# Side-chain swaps in a minibinder against a spider Apple domain-containing protein

The starting design was a 92-residue minibinder, modelled with its first strand paired along a strand of its target, an Apple domain-containing protein from Araneidae. All structures here were computed, and the effect of each swap was inferred from those predictions rather than measured.

Target sequence: MLSGILTKTVKSFQIMLVLYFSVVIYSSVAQSESLACSMEMQSFELVTGYVFTAPDDTLELVPGTLHLTECLSYCRHNTSCRAVNFETGLCVLFSSSASDRPEALTSSEFPVFTIYAQKICLQGTHSLADHMII

Starting binder: NDPFGEYSELFRFLDENNPAEPIPRYLYSARNGRVTILAEYRDEDGEIIDREFEFDDADEAELEIRPADPDSRSILITIRYRGEIVFEEILN

This is the structural model for those sequences.
């Protein structure tokens, strides 16, 4: 009876320590990778027909942006930029993304057409096709 | 080894919320003065189509995605390099 109780307590403590160290190690690795992401390794994942609604995270509105690639370039050159909404004539830069606020990304209804683009870091790969895994 | 395995989380989230309609995926990268554009979508037979484009001058490549028809959900993808259309296709 007492031996079985003590064994359960030690097992629970060992499990908690493993989870704690795993979380700490994982957090440190994730932070290191974020700090190592240079502008040359930045890429964007894009979806059409979605809009990101995060007014408190808005960095900049750039009216007169006619091309998607200009909007992506603005975000690349802004280290605080994590994502953009683009429609012809308007680029909106955000300091957060759907990874932080997934509920803020919703479909835009026809005929409203918005492109959402999210900044990502592709380190250690030479083929982008390997990262478009379905 | 992929240190940013989460780069697909956006598409995973969208697929879970739209299981009946595959969402076209685009990746735009500018590295070492080169632009790479990947597009993955389904043709009218449901077959996965992959397209990859690479350009040596990032400032000369433009990606445009717009509605192909004001009355439909069809998407027109245009890639221009130095002002010339090098890819143009309608996704339904």
């Amino acid at each position: 009876m007492l031996s079985g109780i003590l064994t359960k307590t030690v097992k629970s403590f060992q499990i908690m320590l493993v989870l704690y160290f795993s979380v700490v190690i994982y957090s440190s690795v994730a932070q290191s990778e974020s700090l190592a992401c240079s502008m040359e390794m930045q890429s964007f994942e894009l979806v059409t027909g979605y809009v990101f609604t995060a007014p408190d995270d808005t960095l900049e509105l750039v009216p007169g942006t006619l091309h998607l690639t200009e909007c992506l370039s603005y975000c690349r050159h802004n280290t605080s930029c994590r994502a953009v909404n683009f429609e012809t004539g308007l680029c909106v830069l955000f300091s957060s993304s759907a990874s932080d606020r997934p509920e803020a990304l919703t479909s835009s209804e026809f005929p409203v057409f918005t492109i959402y683009a999210q900044k990502i870091c592709l380190q250690g790969t030479h083929s982008l096709a390997d990262h478009m895994i379905i | 080894n992929d240190p940013f395995g989460e780069y697909s989380e956006l598409f995973r989230f969208l697929d879970e919320n739209n299981p009946a309609e595959p969402i076209p995926r685009y990746l735009y990268s500018a590295r070492n003065g080169r632009v790479t554009i990947l597009a993955e979508y389904r043709d009218e037979d449901g077959e996965i189509i992959d397209r990859e484009f690479e350009f040596d001058d990032a400032d000369e490549a433009e990606l445009e995605i717009r509605p192909a028809d004001p009355d439909s959900r069809s998407i027109l993808i245009t890639i221009r390099y130095r002002g010339e259309i090098v890819f143009e296709e309608i996704l339904n």

Binder Y26 and Y28 made backbone hydrogen bonds with target L46 and F44. On one side of this pairing, the binder's first helix laid L10, F11, F13 and L14 over a patch that included target V47, Y50, P102 and Y116. On the other, binder L63, I65, P67 and I75 covered target T48, L68, F113 and I115.

## F4M and F11K

These swaps were predicted to leave the binder about as potent as the starting design, which was retained. Binder F4, in a loop, had no stable contact, and methionine only grazed target H131. In the first helix, lysine gave up F11's packing on target E45 and V47 and hardly reached E45. Binder R25 gained a salt bridge to E45, which may have compensated.

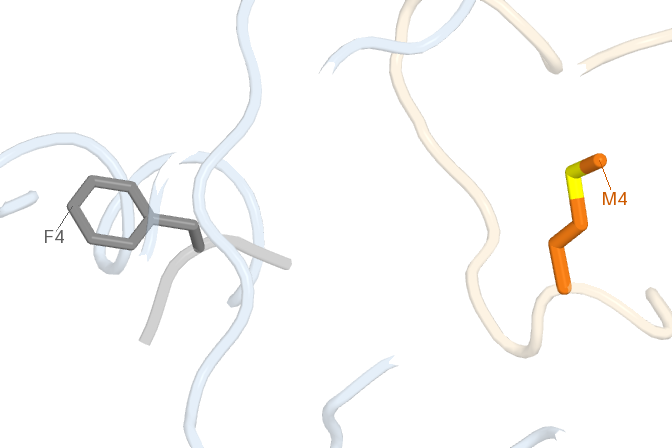
F4M, with the old binder laid onto the new pose and no target residue near enough to draw; close-ups show old side chains gray, new ones orange and target residues blue. Dashes in these pictures mark polar contacts in a single prediction; only those that persist from model to model count as bonds in the text.

## Y26F and L27R

This variant had higher predicted affinity and became the best design so far. Both positions lay on the binder's first strand. F26 kept the tyrosine's backbone bond and packing with target L46. L27 had rested on target E45 and L128, whereas arginine packed on E45 and I120 and formed a salt bridge with E45. A positive charge beside a glutamate is an appealing explanation, but this design could not separate the swaps.

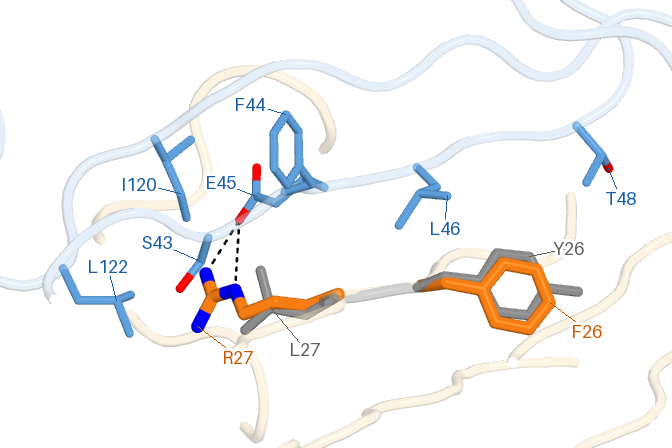
Y26F and L27R beside target S43, F44, E45, L46, I120 and L122.

## A30V

With A30V, the binder was expected to grip more tightly than the best design so far, and the swap was carried forward. In the preceding model, this first-strand alanine had made a backbone hydrogen bond to target R76. Valine packed against R76 instead, while binder R27 lost its packing on target E45 and I120. Valine favors strands and offers more surface to an arginine's aliphatic stem, and either property could have helped.

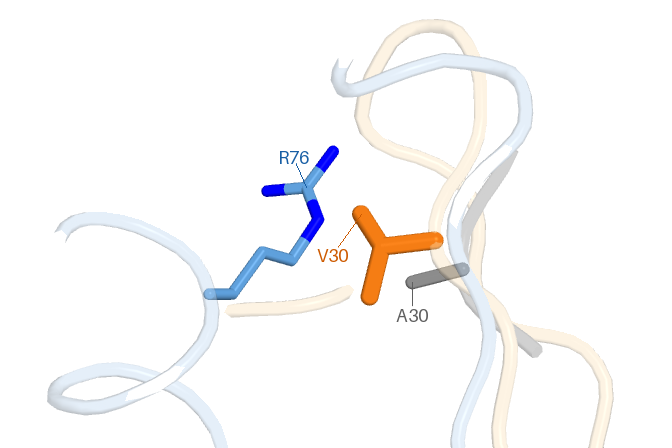
A30V beside target R76.

## F11W

F11W left predicted potency about level with the best design so far and was not kept. The larger ring still packed on target E45 but no longer on V47, and binder I23 lost target Y50. Extra aromatic bulk apparently bought nothing at this helix position.

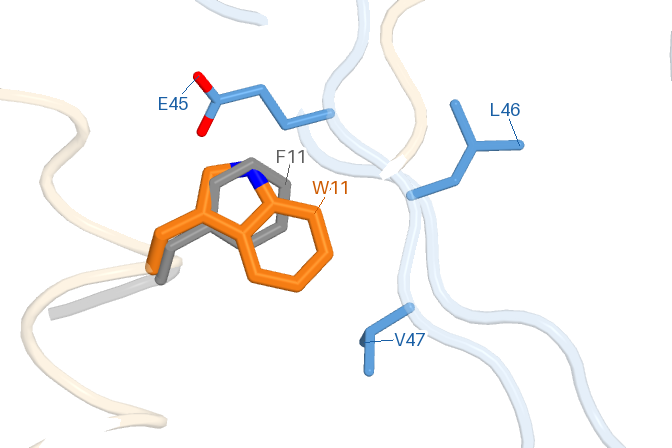
F11W beside target E45, L46 and V47.

## F13W, L14M, N18G and I23V

Predicted affinity was similar, so the best design so far stood. In the binder's helix, W13 still covered target P102 and L105, and M14 still covered V47 and Y50. In the following loop, glycine removed N18's hydrogen bond to target Y50, and V23 traded isoleucine's packing on V47 and Y50 for a light touch on T48 and Y50. Binder P19 settled on Y50 and binder I65 on target F113, perhaps offsetting those losses.

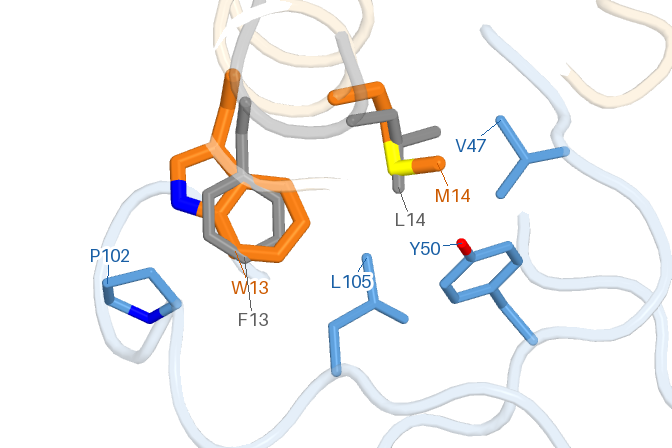
F13W and L14M beside target V47, Y50, P102 and L105.

## F11Q and R51L

The modelled grip was about as tight as before, and neither swap was kept here. Glutamine abandoned F11's packing on target E45 and V47, while binder position 51, on the third strand, had no lasting contact as either residue. The pose shifted and binder R31 let go of target E40. Together with the lysine and tryptophan results, this suggested that F11 was dispensable.

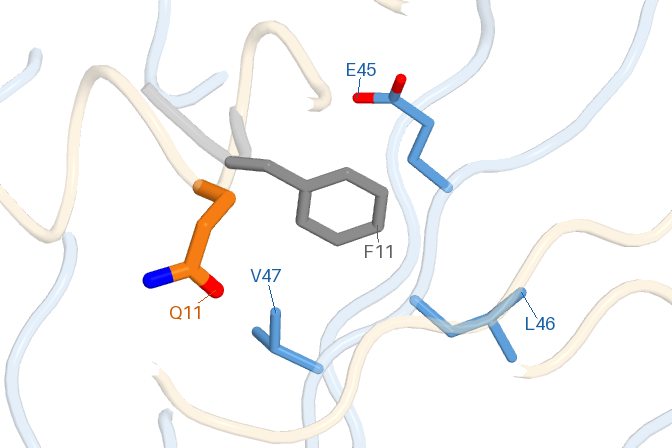
F11Q beside target E45, L46 and V47.

## F13I and I75V

This pair left the binder about equally potent in the prediction and was set aside. Binder I13 kept target P102 but exchanged L105 for A98, so an aromatic ring seemed optional there. On the fifth strand, V75 kept target F113 and added T48, while binder R31 stopped packing on target E40.

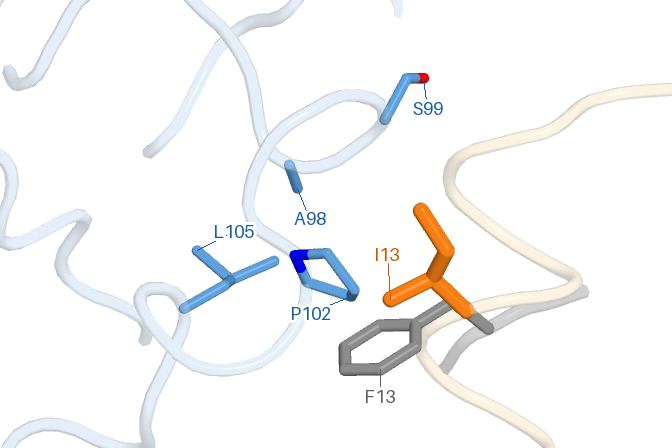
F13I beside target A98, S99, P102 and L105.

## F13I and P70D

Computed affinity again matched the best design so far, which stayed in place. Binder I13 once more sat on target A98 and P102, and this time binder L14 picked up target L105. Loop position 70 only skimmed target F110 as proline or aspartate, probably too little contact for the charge to matter.

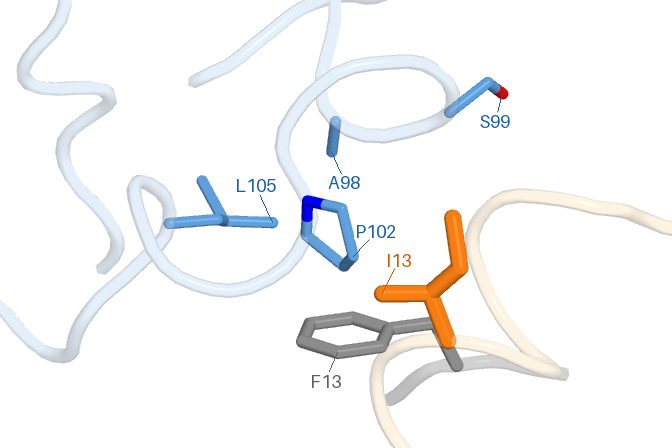
F13I near target A98, S99, P102 and L105.

## Y7D, L10F, L63Y and I65Y

With these swaps, the binder was predicted to grip far more loosely, and all were discarded. Aspartate lost the contact that binder Y7, in a loop, had made with target H126. F10 kept leucine's contacts with target E45, Y116 and Q118 and spread onto V47, A98 and L105, while binder F13 lost L105. On the fourth strand, Y63 added target I115 to L68, and Y65 kept T48 and I115 but traded L68 for F113.

Touching more residues evidently did not mean fitting better. Aromatic rings may have crowded places suited to leucine and isoleucine, though no single swap could be blamed.

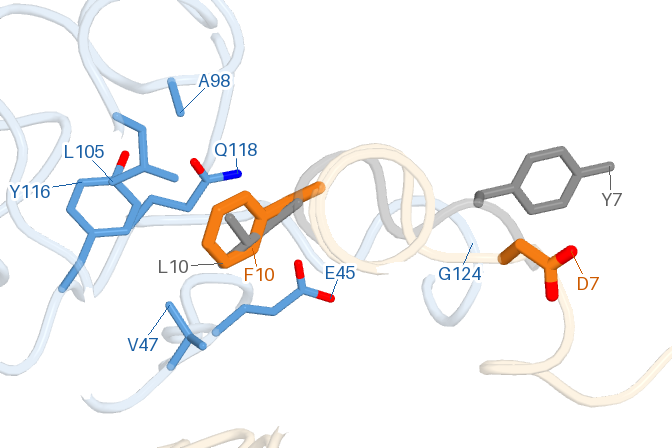
Y7D and L10F with target E45, V47, A98, L105, Y116, Q118 and G124.

## R25Q, R27E, E62Q and I65W

These swaps made the binder far less potent in the prediction and were dropped. No reliable pose emerged, so only the old contacts offered clues. Binder R25 had brushed target L46, E62 had packed on target H67, and R27 had lain on target S43 and L122 while pairing with E45. Glutamate at 27 could have repelled E45, and tryptophan may have been too large for binder I65's place among target T48, L68 and I115.

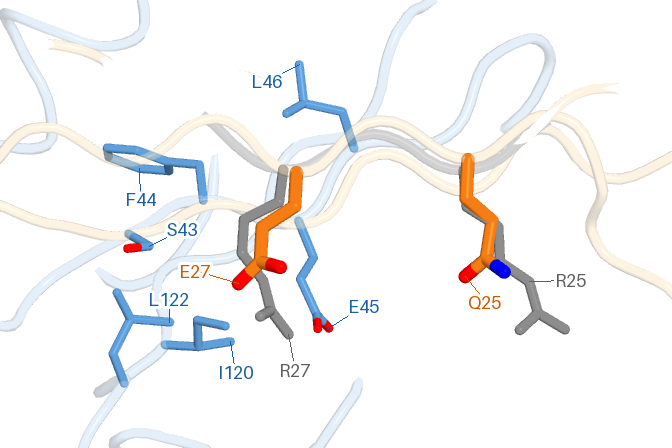
R25Q and R27E, with the variant laid onto the earlier design's pose, near target S43, F44, E45, L46, I120 and L122.

## L63I

This variant's predicted affinity was similar to that of the best design so far, and leucine stayed. Isoleucine kept target L68 and added T69, but binder I65 lost L68 and binder R31 stopped packing on target E40. An aliphatic residue of the same size seemed merely to redistribute the packing.

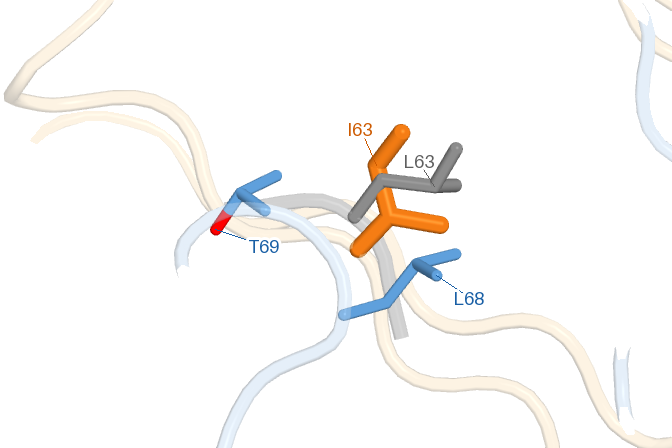
L63I beside target L68 and T69.

## R27L

With leucine restored, the binder was expected to hold about as tightly, and arginine was retained. The salt bridge to target E45 disappeared and the pose shifted. Binder L27 packed on target S43, E45 and L128, and binder L38 also reached L128, while F13 lost target L105 and R31 lost its packing on target E40. Hydrophobic contact may have substituted for the charge pair. With V30 present, arginine showed no clear advantage, which cautions against crediting it alone for the earlier gain.

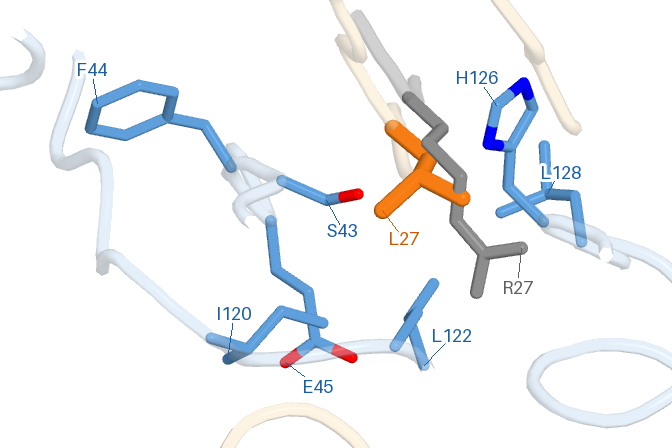
R27L among target S43, F44, E45, I120, L122, H126 and L128.

## F13Y, R27S, S29N and N32H

Predicted potency was about unchanged, and the set was not adopted. Binder Y13 lost target L105 but kept P102 and hydrogen-bonded to its backbone. S27 gave up the salt bridge and only grazed target residues 43 to 46, while N29 replaced serine's hydrogen bond to target S43 with packing. Binder H32 made a backbone hydrogen bond to target E40 as binder R31 released it. These polar side-chain contacts looked exchangeable.

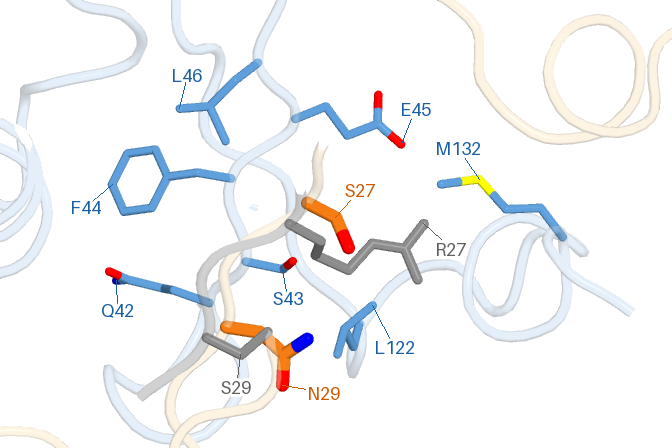
R27S and S29N with target Q42, S43, F44, E45, L46, L122 and M132.

## N32K

This variant was computed to have similar affinity, leaving the best design so far unchanged. Like asparagine, lysine in this binder loop scarcely reached target E40, and no salt bridge formed despite the opposite charges. Elsewhere, binder P70 gained packing on target F110 and binder R31 lost it on E40.

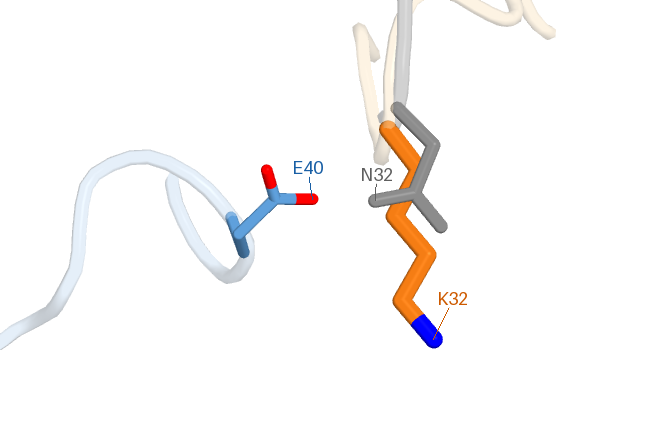
N32K beside target E40.

## R25Y and S29P

With this pair, the predicted grip was far looser, and both swaps were rejected. The model gave no trustworthy pose. Binder R25 had only brushed target L46, and S29 had hydrogen-bonded to target S43. Since the N29 design had tolerated losing that bond, backbone disruption seemed likelier: proline lacks an amide hydrogen and fits poorly within a strand. A contribution from the tyrosine could not be excluded.

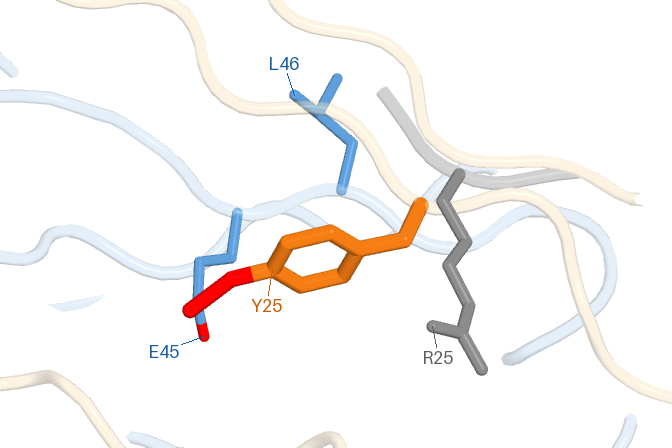
R25Y beside target E45 and L46.

## D71E

D71E left the binder about equally potent in the model and was not kept. Both acids in this binder loop made only glancing contact with target F110, so the extra methylene apparently found nothing to engage.

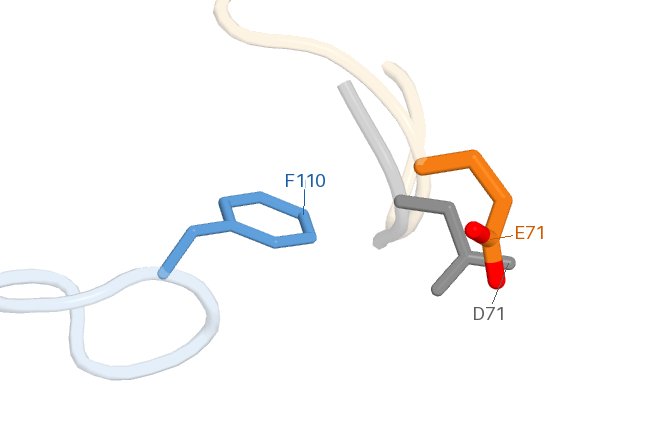
D71E near target F110, with the old binder laid onto the new pose.

## P3L, F11Q, E16R and R25I

Predicted affinity was higher, and this became the best design so far. Binder positions 3, in a loop, and 16, in the helix, had no stable contacts before or after, and Q11 again gave up target E45 and V47. On the first strand, isoleucine packed on V47, where arginine had merely brushed target L46. Binder R27 regained target I120 and binder Y28 added a backbone hydrogen bond to target S43, though binder R31 stopped packing on target E40.

I25 was a plausible contributor, being a strand-favoring residue that covered the valine F11 had vacated, but it was never tested alone.

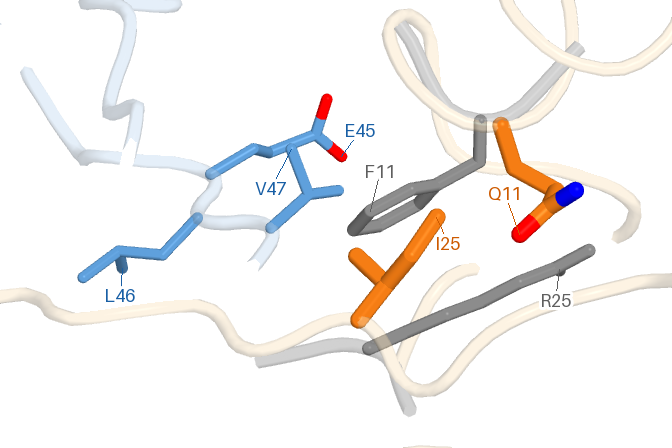
R25I and F11Q beside target E45, L46 and V47.

## P70D and I75V

The binder was expected to grip about as tightly as the new best design so far, so neither swap was kept. Binder D70 packed on target F110, which proline had only skimmed, and V75 again added target T48 to F113. Binder E9 also hydrogen-bonded to target S99. Why these additions brought no gain was unclear.

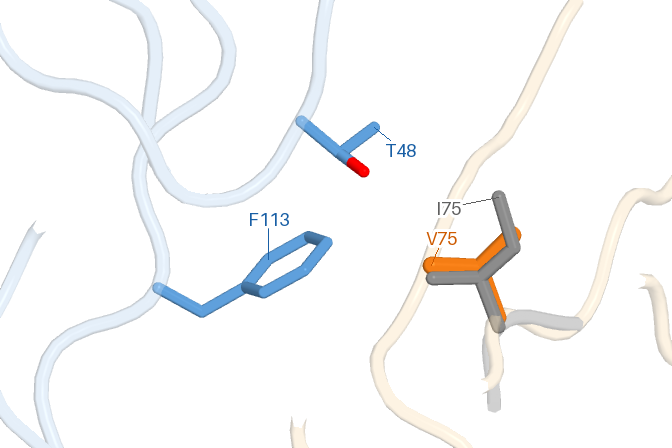
I75V beside target T48 and F113.

## L10M, N17D, F26H and R31N

These swaps left predicted potency about the same and were not adopted. Binder M10 kept target E45, V47 and Y116 but lost L46 and Q118, and position 17 remained out of contact. H26 preserved the backbone bond and packing with target L46. N31 only grazed target E40, losing arginine's hydrogen bond to its backbone and the packing on target L122.

Binder F13, S29 and I75 gained packing on target S99, S43 and T48, respectively. The contacts gained by binder I25, R27 and Y28 in the best design so far disappeared, so none looked indispensable.

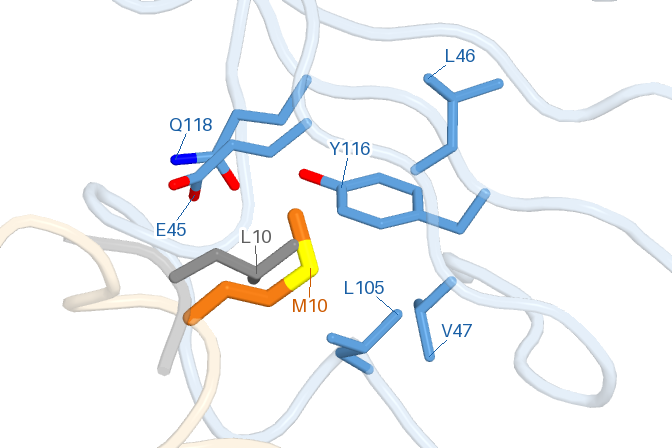
L10M among target E45, L46, V47, L105, Y116 and Q118.

## What this target wants from a binder

The best design overall carried P3L, F11Q, E16R, R25I, Y26F, L27R and A30V. Its predicted binding was far better than the starting design's, and its interface was modelled with confidence.

Final binder: NDLFGEYSELQRFLDRNNPAEPIPIFRYSVRNGRVTILAEYRDEDGEIIDREFEFDDADEAELEIRPADPDSRSILITIRYRGEIVFEEILN

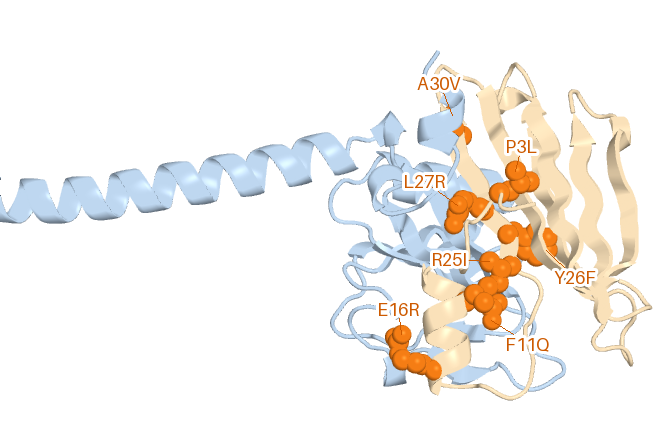
The whole final complex, with the target pale blue, the binder pale orange and side chains that differ from the start as orange spheres.

The predictions favored an intact binder strand paired with target F44 and L46 through the backbones of binder positions 28 and 26. Position 26 accepted several rings, while Y28, never varied, also packed on target F44, T69 and L72. Valine at binder position 30, against target R76, was the only improvement isolated to one swap. Isoleucine at 25 and arginine at 27 came in improved designs, although leucine and serine were also tolerated at 27.

On the flanks, the predictions favored hydrophobic side chains of moderate size: leucine or methionine at binder positions 10 and 14, over target Y116, V47 and Y50, and aliphatic residues at 63, 65 and 75, over target L68, I115 and F113. Binder position 13 accepted aromatic or aliphatic cover for target P102, and positions 11, 32, 70 and 71 were permissive.

The changes to avoid, on these predictions, were proline within the pairing strand, an acid facing target E45, and large aromatics at binder position 65 and possibly 10, 25 and 63. Each appeared only alongside other swaps, so these remain inferences.